Side-chain substitutions in a minibinder against an Actinoplanes OmpR/PhoB-type domain protein

The starting design was a 78-residue minibinder that rested its first and second helices against the target, an OmpR/PhoB-type domain-containing protein from Actinoplanes. All structures and effects on binding described here were computed, not measured in a laboratory.

Target sequence: MPNVVIMSRYRVLGPVRITGKPAAPCPPKARELLALLVLNANRPVPYSAITCELWAGDPPPSARANVRTYAAGLRQAGARVTATGDGYWLATDPHDVDLVRFRAAVARGRALRDAGDRMAAVATFRAAAAMWRGQALGDIPVGMLLRPWQAALDRERVILTEELAALLDRAPLVLS

Starting binder sequence: SEKERKKRKEVKRLLLMAKVAFEFFLMRLGDYKKLVSDRKNAKGVERHEIDSTLEITVGYRINTIENLIEAIKVALSN

On the binder's first helix, V20 and F24 lay against a largely nonpolar target patch that included L36, A49, C52 and L145, while D31 formed a salt bridge with target R43. On the second helix, I56, Y60, R61 and T64 covered the target helix running from P148 to E156. Each trial made one substitution in the reference, the best design up to that point, beginning with this one.

Trial 1 made E49R and scored about level with the reference, so it was not kept. The glutamate on the second helix had touched target A107. In a shifted pose, the arginine reached target I159 and R110, where repulsion between like charges may have offset any benefit from the new packing.

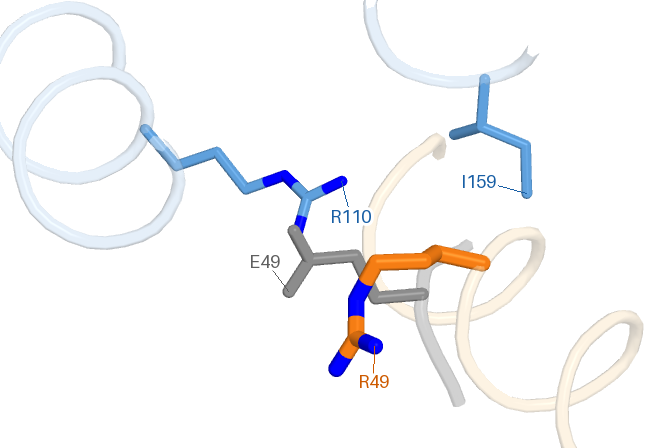
E49R with the old binder laid onto the new pose, showing the old side chain in gray, the new in orange, and target R110 and I159 in blue. The close-ups each come from a single predicted structure, whose polar contacts are dashed; only those that persist from model to model count as bonds in the text.

Trial 2, R13E, left predicted binding essentially unchanged and was set aside. On the first helix, the arginine had hydrogen-bonded to the backbone of target A56, whereas the glutamate only grazed target G57. That bond appeared dispensable, although new contacts from binder M17 and M27 may have compensated.

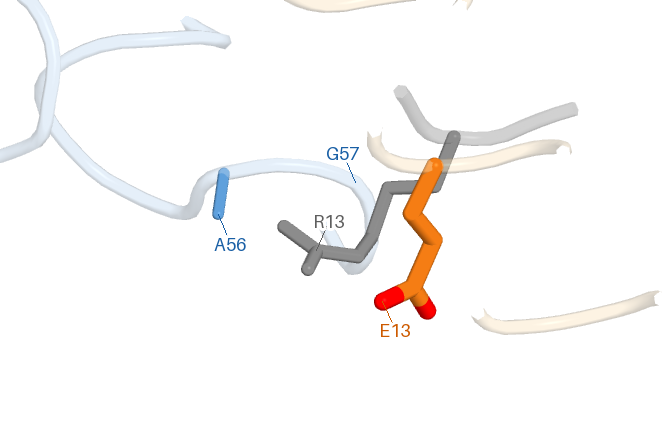
R13E beside target A56 and G57.

Trial 3, E49V, was predicted to strengthen binding and became the reference. The pose shifted, and position 49 left target A107 for I159, while binder A21 gained contact with target M144. Arginine had also reached I159 without benefit, so valine's advantage plausibly lay in offering a nonpolar surface without bringing positive charge near target R110.

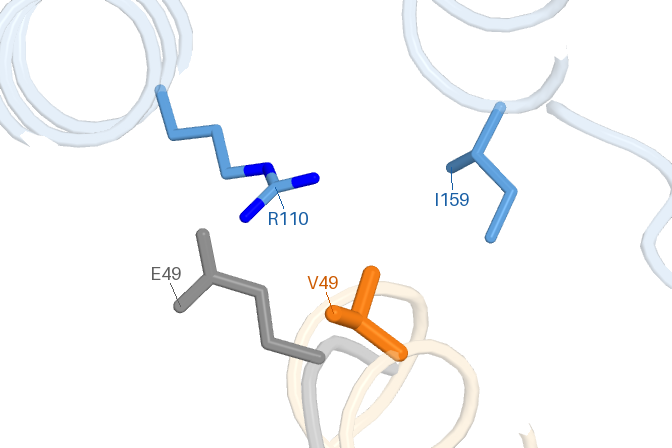
E49V near target R110 and I159, with the old binder laid onto the new pose.

Trial 4 made M27Q, which scored far below the reference. The methionine on the first helix had only brushed target N40, R43 and P44, and the glutamine was similarly loose against P44 and P46. Such light contacts hardly explain the loss. The pose also moved, however, separating binder F24 from target W149 and binder A21 from target M144.

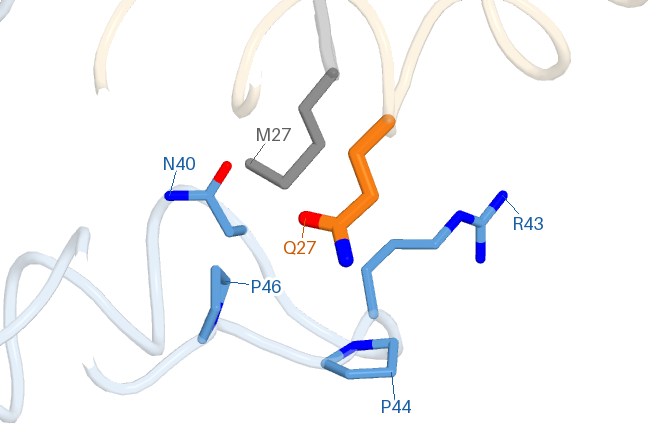
M27Q near target N40, R43, P44 and P46.

In trial 5, R61K, the predicted effect was negative. Lysine preserved the charge and the contact with target P148, but lost the arginine's hydrogen bond to the backbone of target L145. This suggests that the reach and hydrogen-bonding geometry of the guanidinium group mattered more than charge alone.

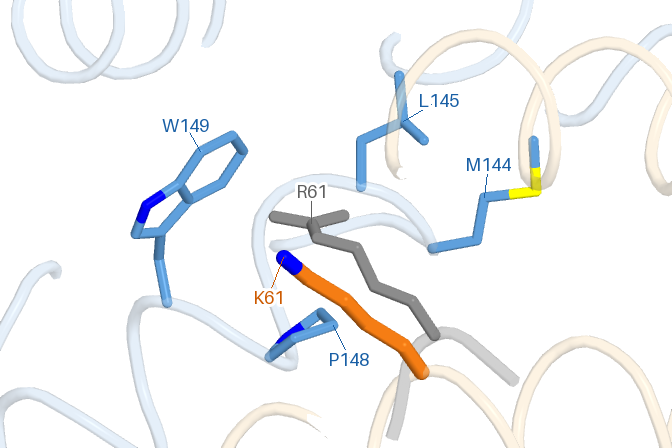
R61K among target M144, L145, P148 and W149.

Trial 6, H48S, made no appreciable predicted difference, and the reference stood. The histidine on the second helix had leaned against target I159 and L175, while the small serine found no lasting partner. The histidine's packing therefore seemed to contribute little.

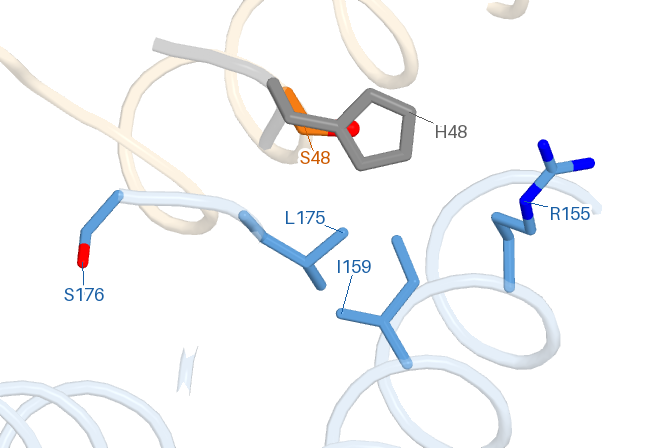
H48S near target R155, I159, L175 and S176.

Trial 7, D31W, was predicted to weaken binding. Tryptophan traded the salt bridge with target R43 for packing against target N40, R43 and P44. The pose shifted, and binder R13, L16 and A21 lost contacts farther along the helix. A charge partner for R43 apparently suited this position better than a large ring.

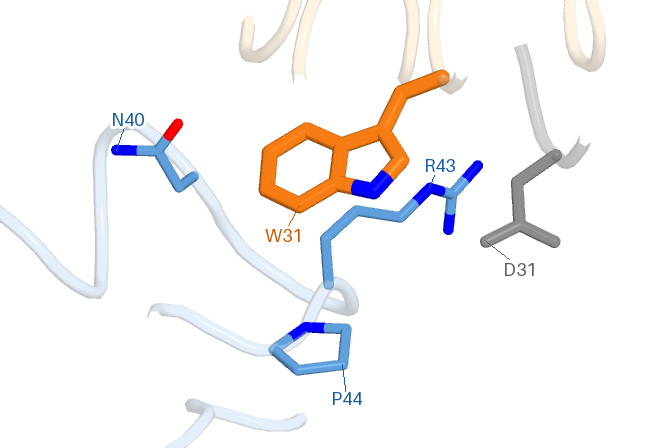
D31W against target N40, R43 and P44, with the old binder laid onto the new pose.

Trial 8, M17R, scored above the reference and was carried forward alongside E49V. The methionine on the first helix had touched target A56, G57 and M144, and the arginine retained only A56. Binder R13 also lost its backbone hydrogen bond, so the contacts do not account for the gain. A long side chain with a charged tip may simply suit the edge of this target loop.

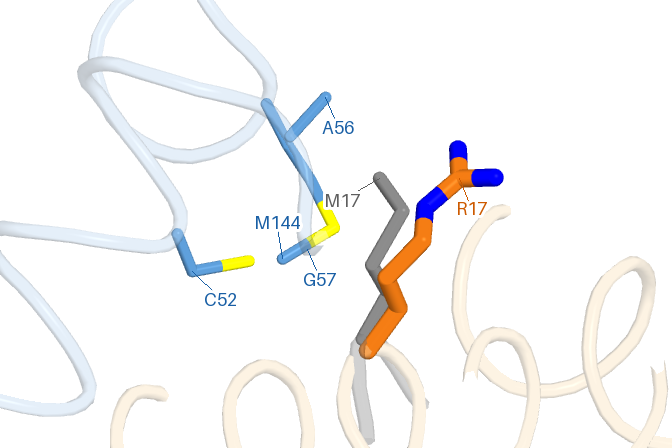
M17R near target C52, A56, G57 and M144.

Trial 9 made R28S, and the predicted effect was strongly negative. Although close to the like charge of target R43, this first-helix arginine had hydrogen-bonded to target N40 and the L39 backbone and rested against W149. Serine made no stable contact and was probably too small to fill the space.

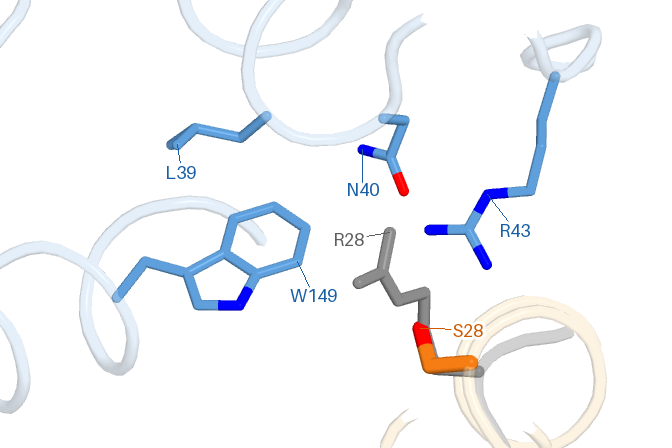
R28S near target L39, N40, R43 and W149.

With trial 10, I56F, the design was predicted to bind much more weakly. Both side chains met the same target residues, A151, A152 and R155, so the contacts alone do not explain the result. A rigid ring may have been too bulky where the binder's second helix lay close against the target's.

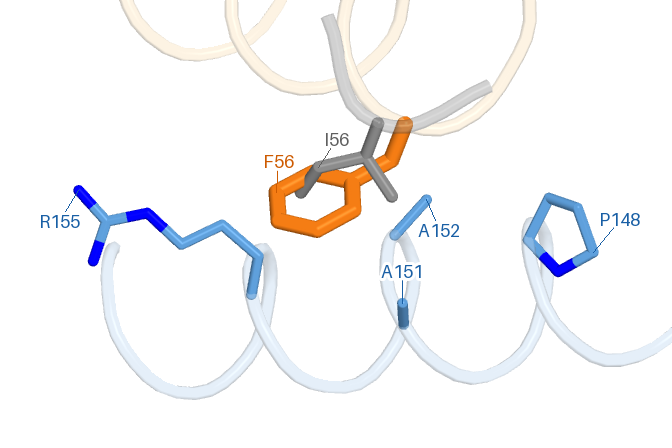
I56F facing target P148, A151, A152 and R155.

Trial 11, F24R, fell far below the reference in the prediction. The phenylalanine had nestled among target L36, N40, L145 and W149, and with arginine the binder could not be placed reliably. Losing the ring and putting a charge into this mostly hydrophobic site were both likely to be costly.

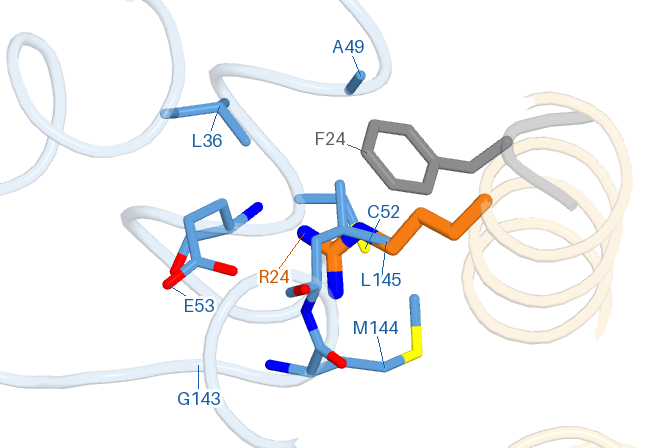
F24R laid onto the earlier design's pose, with target L36, A49, C52, E53, G143, M144 and L145.

Trial 12, V20M, was predicted to weaken binding severely. Valine had fitted against target S48, A49, C52 and L145, whereas the methionine variant yielded no trustworthy arrangement. Since both residues are nonpolar, the likely problem was a longer side chain in a space suited to a compact one.

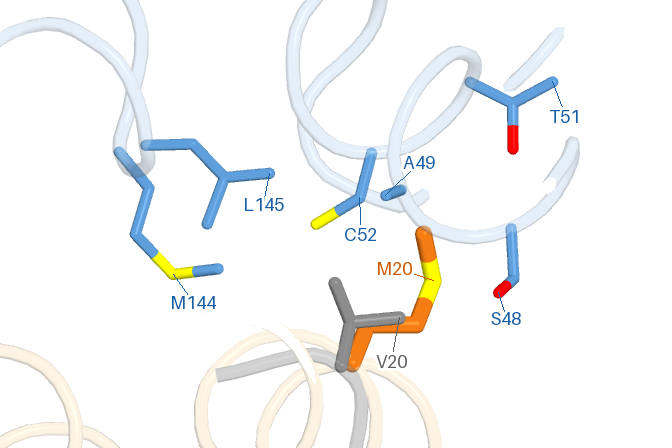
V20M laid onto the earlier design's pose, with target S48, A49, T51, C52, M144 and L145.

Trial 13 made R17V and scored well below the reference, by a large margin. Valine touched target C52 and M144 instead of A56, and the pose shifted, costing binder R28 its hold on the target's L39 backbone and W149. Methionine and arginine had both reached A56, which suggests that length mattered here. Valine's lower helix propensity may also have contributed.

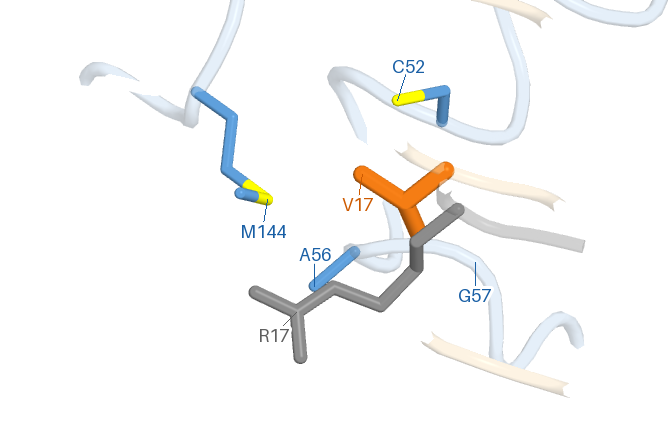
R17V near target C52, A56, G57 and M144.

For trial 14, F24L, the predicted effect was sharply negative. Leucine kept the position hydrophobic, yet no dependable binding mode emerged to replace the ring's contacts with target L36, N40, L145 and W149. Taken with F24R, this implied that the site needed the size and flat shape of the aromatic ring.

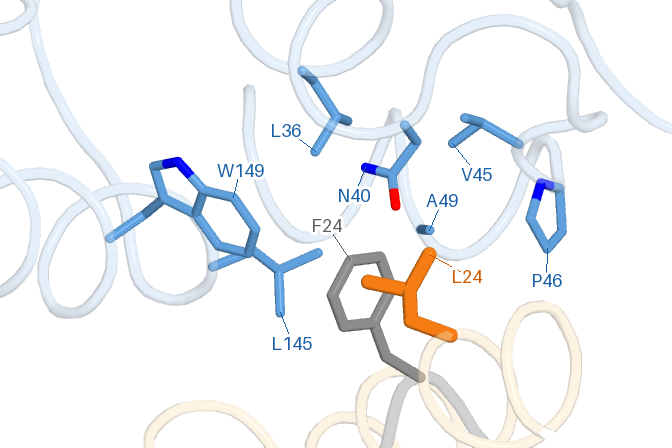
F24L near target L36, N40, V45, P46, A49, L145 and W149.

Trial 15, Y60F, was predicted to bind more weakly. Both rings lay against target P148, and the loss came despite a new salt bridge between binder R13 and target D58. The tyrosine hydroxyl had no identified hydrogen bond to the target, so its advantage remained unexplained.

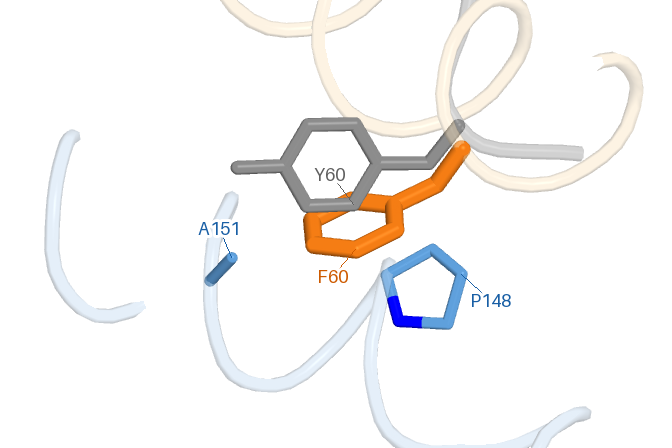
Y60F beside target P148 and A151.

In trial 16, R28I, the predicted effect was positive, and the variant became the reference. Isoleucine gave up the hydrogen bonds to target L39 and N40 and the contact with W149, and settled against target R43. Serine had also removed the like charge but fared badly, so the gain probably came from removing it while keeping enough bulk to pack.

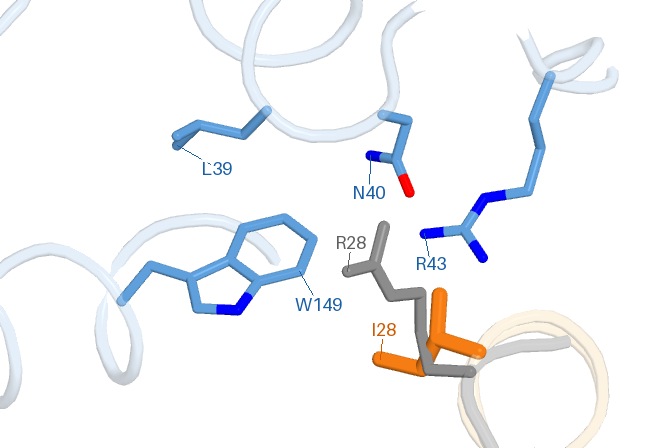
R28I near target L39, N40, R43 and W149.

Trial 17 made N63I, which scored far below the reference. The asparagine on the second helix had no persistent target contact, while isoleucine reached target P148. The pose shifted, and binder R17, A21 and F24 lost contact with target G57, M144 and L36, respectively. Despite gains elsewhere, the added contact may have pulled the first helix out of its preferred position.

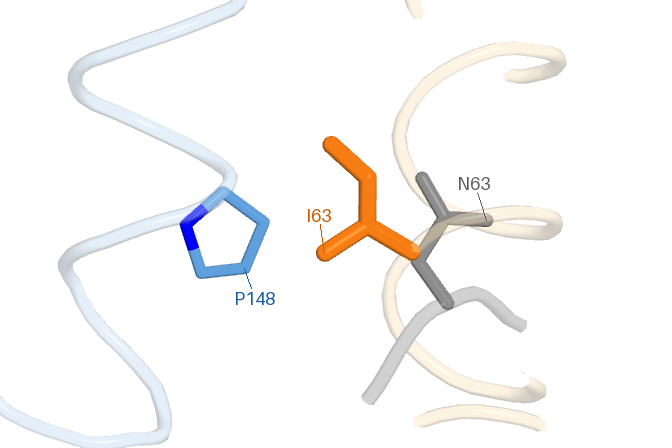
N63I beside target P148, with the old binder laid onto the new pose.

The best design overall combined E49V+M17R+R28I. It scored far above the starting design, and its interface was predicted with confidence.

Final binder sequence: SEKERKKRKEVKRLLLRAKVAFEFFLMILGDYKKLVSDRKNAKGVERHVIDSTLEITVGYRINTIENLIEAIKVALSN

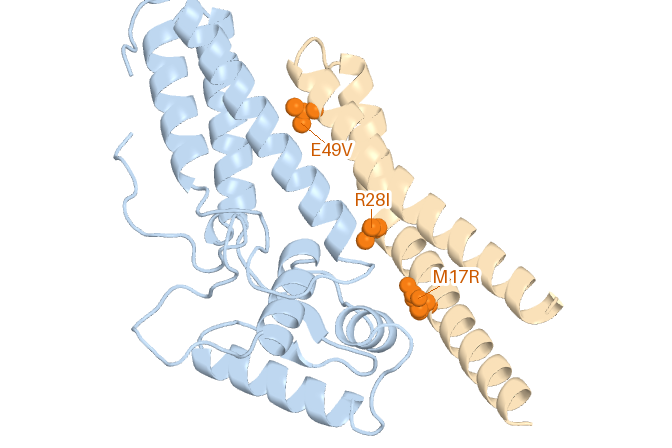
The final complex, with the target in pale blue, the binder in pale orange and the side chains that differ from the start as orange spheres.

For this target, the predictions favored a closely fitted hydrophobic center on the binder's first helix: a compact valine at 20 against target S48, A49 and C52, and phenylalanine at 24 among target L36, L145 and W149. Around it, they preferred a long arginine at 17 by the target's A56 loop, methionine at 27, and nonpolar bulk at 28 beside an aspartate at 31, both engaging target R43.

On the second helix, they favored a small nonpolar residue at 49 facing target I159, isoleucine at 56 against target A151, A152 and R155, tyrosine at 60 over target P148, and arginine at 61 to bond with the target's L145 backbone. Binder positions 13 and 48 tolerated the substitutions tried. The changes to avoid, by these predictions, were extra bulk at 20, 31 or 56, loss of the ring at 24, short side chains at 17 or 28, glutamine at 27, and isoleucine at 63. Even the conservative substitutions at 60 and 61 carried a predicted cost.